User: What surface does this 65-residue minibinder cover on its target, cyanobacterial ribosomal protein uL24?

Target: MAGRKSSTPTRHKMHVKTGDTVQVISGRDKGKVGEVIKTLPKSSKVVVKDVNIRTKHVKPQQEGESGQIQTFEAPIHSSNVMHYSEKEKVASRIGYQLTEDGRKVRVLKKTGEVID

Starting binder: ESREDIIDRIRDKFEALRQLIQELIQAIRNFRAGDEYAREEIGYLIEDIRYTIQDIRELLAELAQ

In silico complex, binder last:
């Protein structure tokens, strides 16, 4: 019997989810607050709106043309962000609570705010 | 703020640093292979590495208290 060892990736955990409001706590964009637009769990990275904006030159499709310049939110490592309470205007780590039906929900430790 | 939380953050930062170094090596290879646009990526990666090292130093200092 093959054990299904789909190790739930141990704590590769995306403590953030798409839609969460986070504050950047490290790096060149430290202090910015934004919404998570997507997560990249395999590399533990997130993309946050208006954060880590980079440019790249796209190679021209025809010889002799200049390439195009594109801007985009580049991924940042999830260790560079922390959940943010807009109510209390504070960044906070999360914890977990069990609801009465046994469901686990995320809670901001500093504010007690349930974010699920 | 617990010691376990700080240790977990340090582990995450070392993994981030390892990823950044691998990305930098690949960006340098791409630049040497003629991708002139890799120069900008190299710059961003070096900056990110510096911030990550600084974060590790701060976390280690916090743990040593």
């Amino acid at each position: 019997m093959a054990g299904r060892k789909s190790s739930t990736p141990t704590r590769h955990k995306m403590h953030v989810k798409t839609g969460d409001t986070v504050q950047v706590i490290s790096g060149r964009d430290k202090g910015k607050v934004g919404e998570v637009i997507k997560t990249l769990p395999k590399s533990s990275k997130v993309v946050v709106k208006d954060v880590n904006i980079r440019t790249k030159h796209v190679k021209p499709q025809q010889e002799g043309e200049s390439g195009q310049i594109q801007t985009f939110e580049a991924p940042i490592h999830s260790s560079n962000v922390m959940h943010y309470s807009e109510k209390e205007k504070v960044a906070s780590r999360i914890g977990y609570q069990l609801t009465e039906d046994g469901r686990k929900v995320r809670v901001l430790k500093k504010t007690g705010e349930v974010i699920d | 703020e617990s010691r376990e939380d700080i240790i977990d953050r340090i582990r995450d930062k070392f993994e981030a640093l390892r990823q950044l170094i691998q990305e930098l090596i690949q960006a340098i290879r791409n630049f040497r292979a003629g991708d002139e646009y890799a120069r900008e990526e190299i710059g961003y990666l070096i900056e990110d590495i510096r911030y990550t090292i600084q974060d590790i130093r701060e976390l280690l200092a916090e743990l040593a208290q």

Reply: Two binder helices lie across a polar, largely basic patch, including the target's Ser26–Arg28 loop, Arg54, His77 to Asn80, and Arg93. All structures and binding outcomes here are computed, not measured.

User: Mutating the binder's glutamate 40 to lysine and tyrosine 44 to glutamate would impair recognition. True?

Reply: True, as predicted. On helix 2, position 40 remains peripheral, while Glu44 adds a salt bridge to the target's Arg54, where tyrosine packed, and reaches Arg28. The binder also shifts, and neither mutation can be blamed alone.

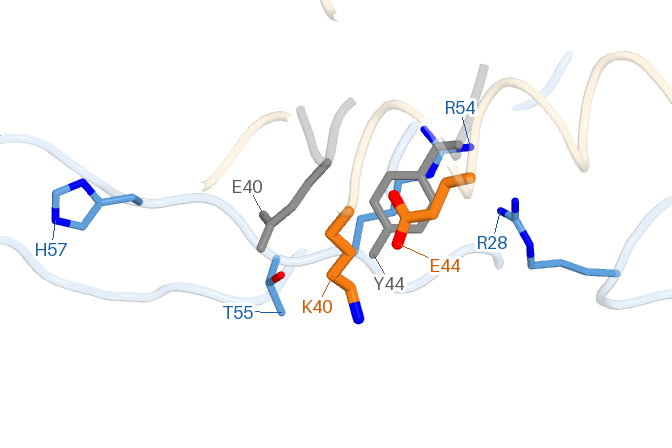
Tyrosine 44 to glutamate and glutamate 40 to lysine near target Arg28, Arg54, Thr55 and His57, with old side chains gray, new ones orange and target residues blue. Each close-up shows one of several predicted models, with close polar atoms joined by dashes; the text counts only contacts that most of the models share.

User: Does the variant with alanine 16 to asparagine and aspartate 48 to glutamate hold on more tightly?

Reply: Seemingly not; its predicted grip stays similar. Asn16, on helix 1, rests against the target's His77 as alanine did, and Glu48 preserves the salt bridge to target Arg54.

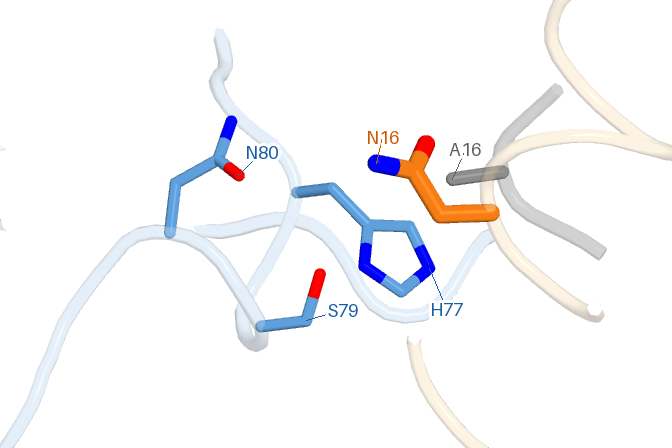
Alanine 16 to asparagine beside target His77, Ser79 and Asn80.

User: Is glutamine 19 to serine predicted to bind more strongly?

Reply: No, it appears comparable. The shorter serine gives up glutamine's packing and backbone hydrogen bond with the target's Ser43, suggesting these contribute little.

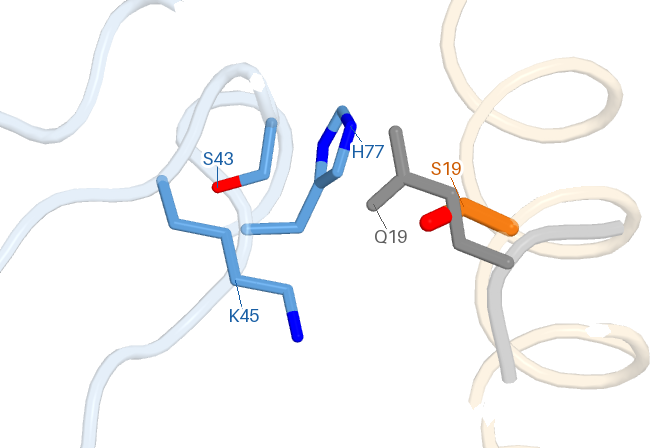
Glutamine 19 to serine near target Ser43, Lys45 and His77.

User: With tyrosine 51 to phenylalanine and aspartate 55 to alanine, should we expect improvement?

Reply: Yes, improvement is expected, making this the current lead. Phe51 keeps a ring against the target's Gly27 and Arg28. Ala55 drops aspartate's hydrogen bond to target Ser26, which now bonds with the binder's Lys13. That exchange may help, though the mutations' effects are inseparable.

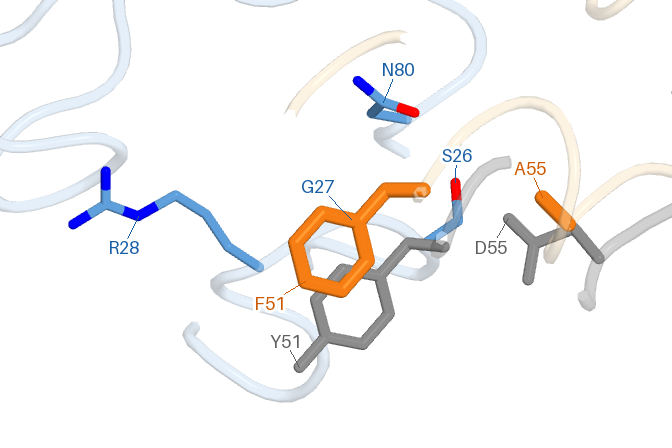
Tyrosine 51 to phenylalanine and aspartate 55 to alanine near target Ser26, Gly27, Arg28 and Asn80.

User: I only have budget for variants that improve binding. Does tyrosine 44 to aspartate qualify?

Reply: It doesn't; predicted binding goes down. Aspartate forms a salt bridge with the target's Arg54 but loses the hydrogen bonds to Thr55 that tyrosine makes in the current lead. Tyrosine's reach and broad ring probably suit this spot better than either acid.

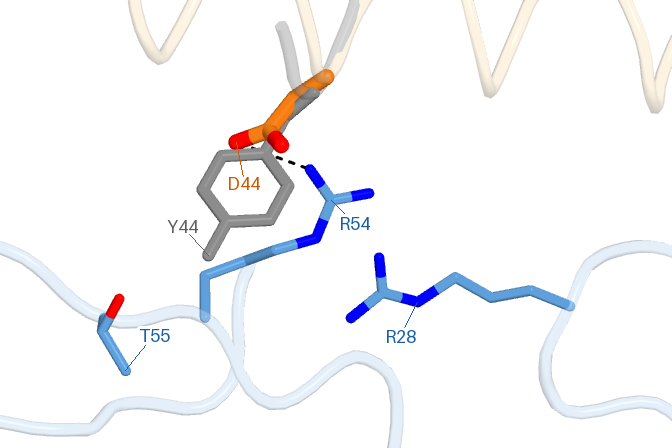
Tyrosine 44 to aspartate near target Arg28, Arg54 and Thr55.

User: Glutamate 47 to alanine would impair recognition. True?

Reply: True, according to the prediction. Alanine can neither reach the target's Arg28 nor balance its charge, so glutamate's salt bridge disappears.

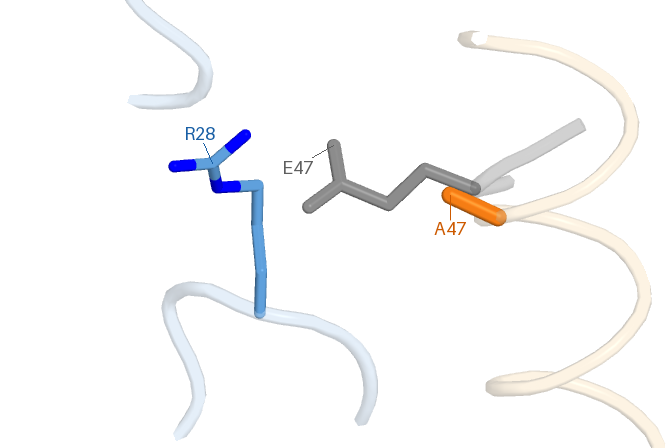
Glutamate 47 to alanine beside target Arg28.

User: Do glutamate 1 to alanine and aspartate 5 to leucine tighten the hold?

Reply: Seemingly not; the modelled grip loosens. Glu1 only grazed the target. Leu5 still lies against the target's Arg93 but lacks aspartate's salt bridge, plausibly the greater loss.

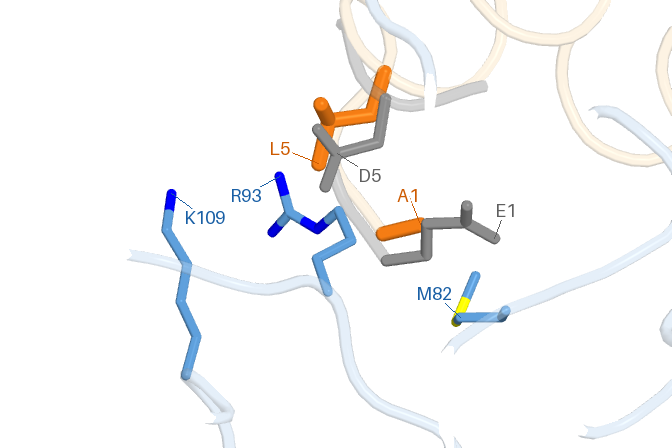
Aspartate 5 to leucine and glutamate 1 to alanine near target Met82, Arg93 and Lys109.

User: Is aspartate 12 to histidine predicted to bind more strongly?

Reply: Yes, it appears stronger and becomes the current lead. Aspartate only brushed the target's His77 and Ser79. Histidine's polar ring seems to fill the space better, nestling against the target's own His12, Ser78 and Ser79 and hydrogen bonding to Ser78. The binder's Asp8 also gains a salt bridge with target Arg93.

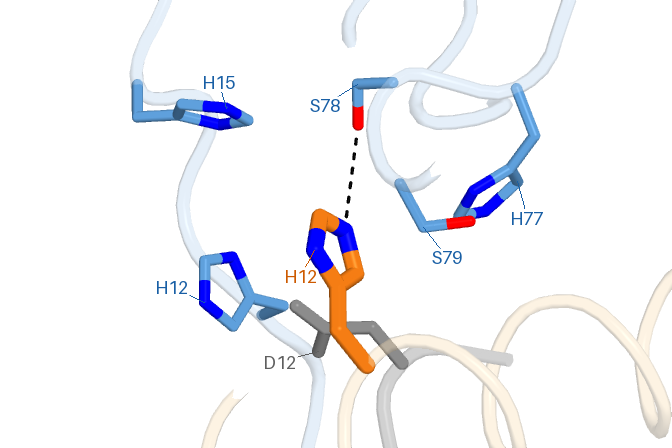
Aspartate 12 to histidine among target His12, His15, His77, Ser78 and Ser79.

User: Should we expect improvement from lysine 13 to glutamine with alanine 16 to serine?

Reply: No, expect a steep decline. Ser16 still meets the target's His77. Gln13 keeps hydrogen bonds to target Ser79 and Asn80, but loses those to Ser26 and the Ser79 backbone, along with lysine's packing. That implicates position 13 without isolating it.

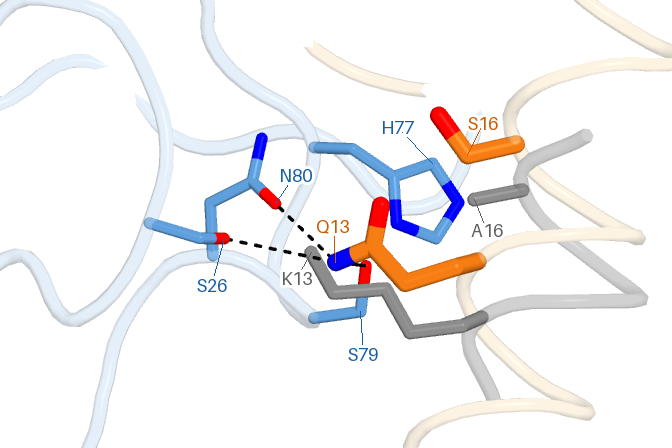
Lysine 13 to glutamine and alanine 16 to serine near target Ser26, His77, Ser79 and Asn80.

User: Does alanine 16 to leucine with glutamine 19 to tryptophan earn a place in my budget?

Reply: It doesn't; predicted binding falls sharply. No reliable binding arrangement emerges, so the new contacts are unknown. Added bulk may crowd the target's His77 and Ser43, where the original residues sat.

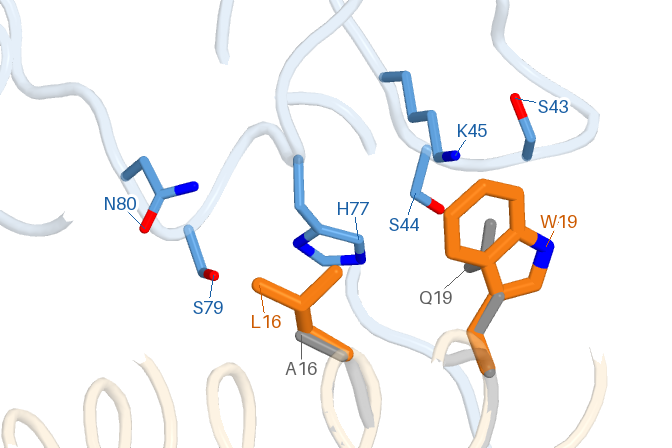
Glutamine 19 to tryptophan and alanine 16 to leucine, overlaid on the earlier design's pose, near target Ser43, Ser44, Lys45, His77, Ser79 and Asn80.

User: Glutamate 15 to lysine with tyrosine 37 to arginine would impair recognition. True?

Reply: Not true; predicted recognition improves, and this becomes the current lead. Position 37 makes no lasting contact before or after. Lys15 packs against and hydrogen bonds to the target's His12, whose backbone glutamate bonded. The binder's Gln19 leaves target Ser43 to hydrogen bond with His12, Ser44 and His77. This rearrangement may explain the gain, but neither mutation is tested alone.

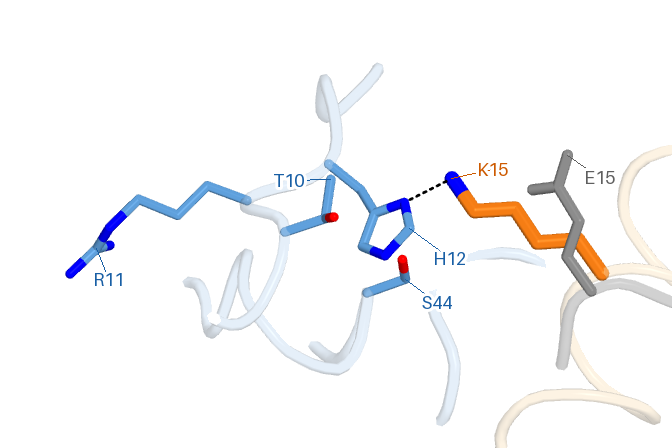
Glutamate 15 to lysine near target Thr10, Arg11, His12 and Ser44.

User: Does the variant with lysine 13 to threonine and tyrosine 44 to glutamate hold on more tightly?

Reply: Seemingly not; the predicted grip is far looser, with no trustworthy placement. Threonine is probably too short to link the target's Ser26, Ser79 and Asn80, and the ring against Arg54 is gone too.

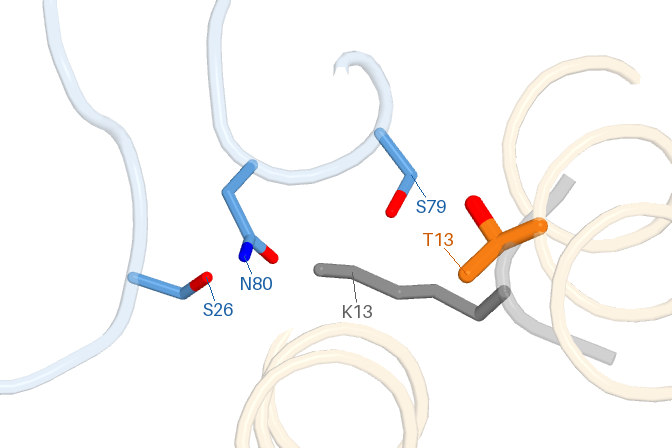
Lysine 13 to threonine near target Ser26, Ser79 and Asn80.

User: Is arginine 9 to tyrosine predicted to bind more strongly?

Reply: No, it appears much weaker. Arginine lay against the target's Met82; tyrosine instead meets Ile25, Arg93 and the Ser79 backbone. The binder shifts, separating its Asp8 from target Arg93 and its Lys15 from target His12. The rigid ring apparently gains local contacts at the expense of overall fit.

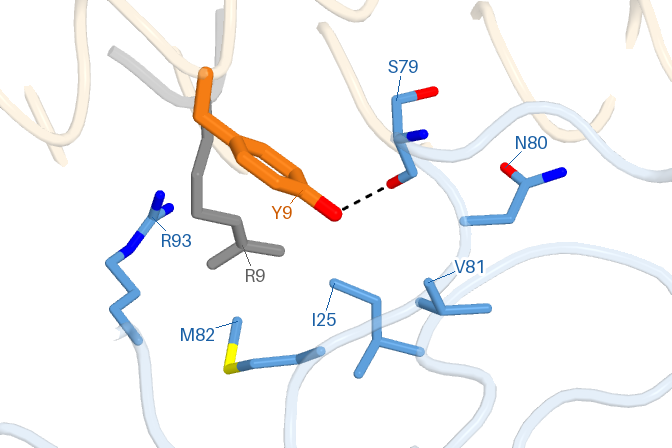
Arginine 9 to tyrosine near target Ile25, Ser79, Asn80, Val81, Met82 and Arg93.

User: If we introduced alanine 16 to methionine and glutamate 47 to arginine, should the binder improve?

Reply: No, expect a large decline, with no dependable pose. Methionine may crowd the target's His77, while arginine replaces the acidic partner of target Arg28 with a like charge. Either could be responsible.

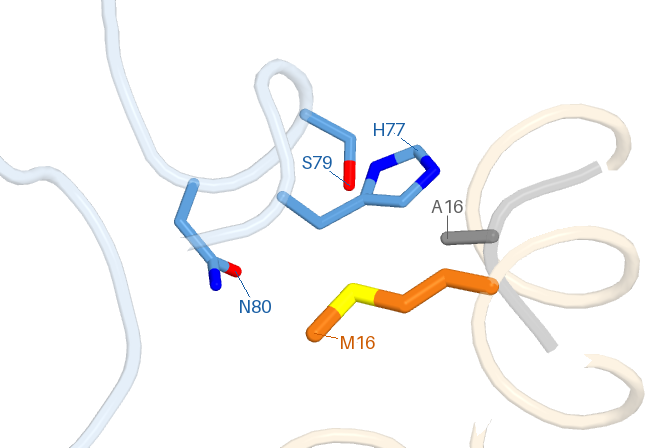
Alanine 16 to methionine near target His77, Ser79 and Asn80.

User: Does aspartate 5 to histidine qualify for my budget?

Reply: It doesn't; predicted binding drops. Like leucine, histidine touches the target's Arg93 without a salt bridge, suggesting that negative charge matters here.

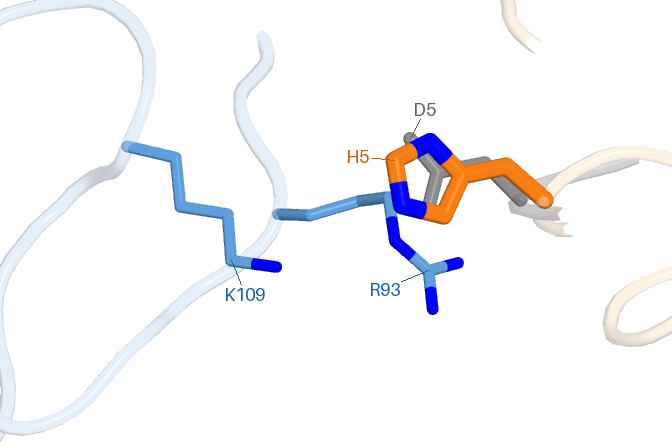
Aspartate 5 to histidine near target Arg93 and Lys109.

User: Phenylalanine 51 to proline would impair recognition. True?

Reply: True, in the prediction. The aromatic ring covered the target's Gly27 and Arg28, whereas proline merely skims Gly27 and may distort helix 2. The binder's Lys13 and Lys15 also lose contacts.

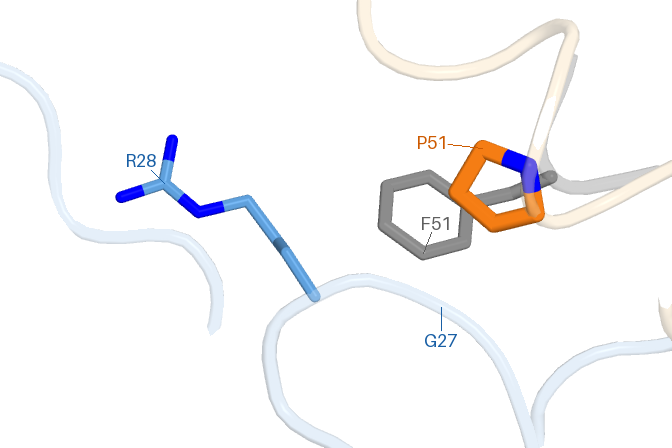
Phenylalanine 51 to proline beside target Gly27 and Arg28.

User: Do aspartate 8 to glutamate and glutamine 19 to arginine tighten the hold?

Reply: Seemingly not; the computed grip slackens. Despite keeping its charge, Glu8 loses the salt bridge to the target's Arg93. Arg19 abandons target His12, Ser44 and His77 for Ser43 and the Lys42 backbone, and the binder's Lys15 loses hold of target His12. Both longer side chains may fit less well.

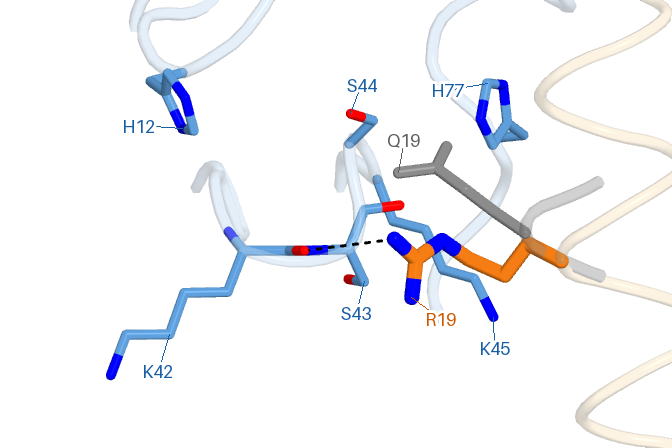
Glutamine 19 to arginine near target His12, Lys42, Ser43, Ser44, Lys45 and His77.

User: Is lysine 13 to glutamate with phenylalanine 51 to leucine predicted to bind more strongly?

Reply: No, it appears far weaker, and no convincing complex emerges. Glutamate cannot donate lysine's hydrogen bonds around the target's Ser79, and leucine lacks the flat ring that covered Gly27 and Arg28. Their separate costs are unknown.

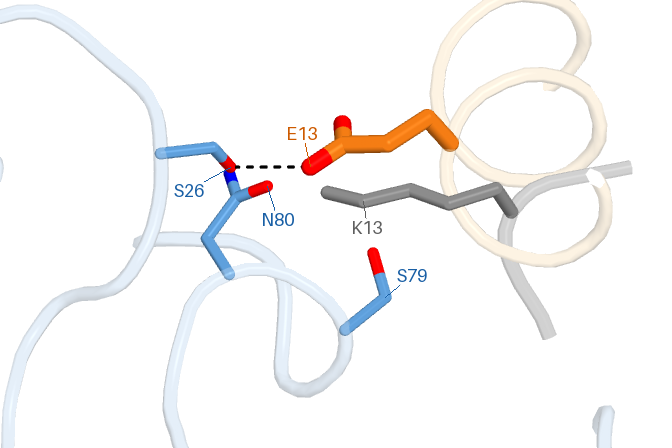
Lysine 13 to glutamate near target Ser26, Ser79 and Asn80.

User: Which design is best overall, and what does this target want?

Reply: The current lead, carrying Phe51, Ala55, His12, Lys15 and Arg37, is predicted to bind far better than the start: ESREDIIDRIRHKFKALRQLIQELIQAIRNFRAGDERAREEIGYLIEDIRFTIQAIRELLAELAQ

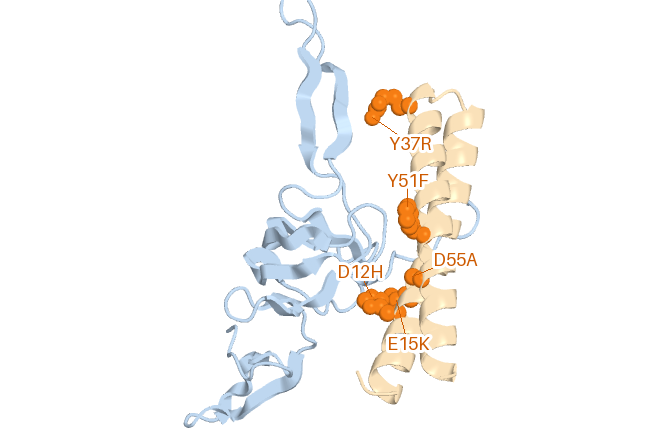
The final complex, with the target pale blue, the binder pale orange and side chains that differ from the start as orange spheres.

The predictions favor a polar center on helix 1: histidine at 12 against the target's Ser78 and Ser79, lysine at 13 linking target Ser26, Ser79 and Asn80, and probably Lys15 and Gln19 beside target His12. Around it, they favor aspartates at 5 and 8 for target Arg93, glutamate at 47 for target Arg28, tyrosine at 44 against target Arg54, and phenylalanine at 51 over the target's Gly27 and Arg28.

They argue against removing those acids, or introducing tyrosine at 9, an acid at 44 or proline at 51. Replacing Lys13 or placing a large hydrophobic side chain at 16 also looks risky, although that evidence comes only from paired mutations.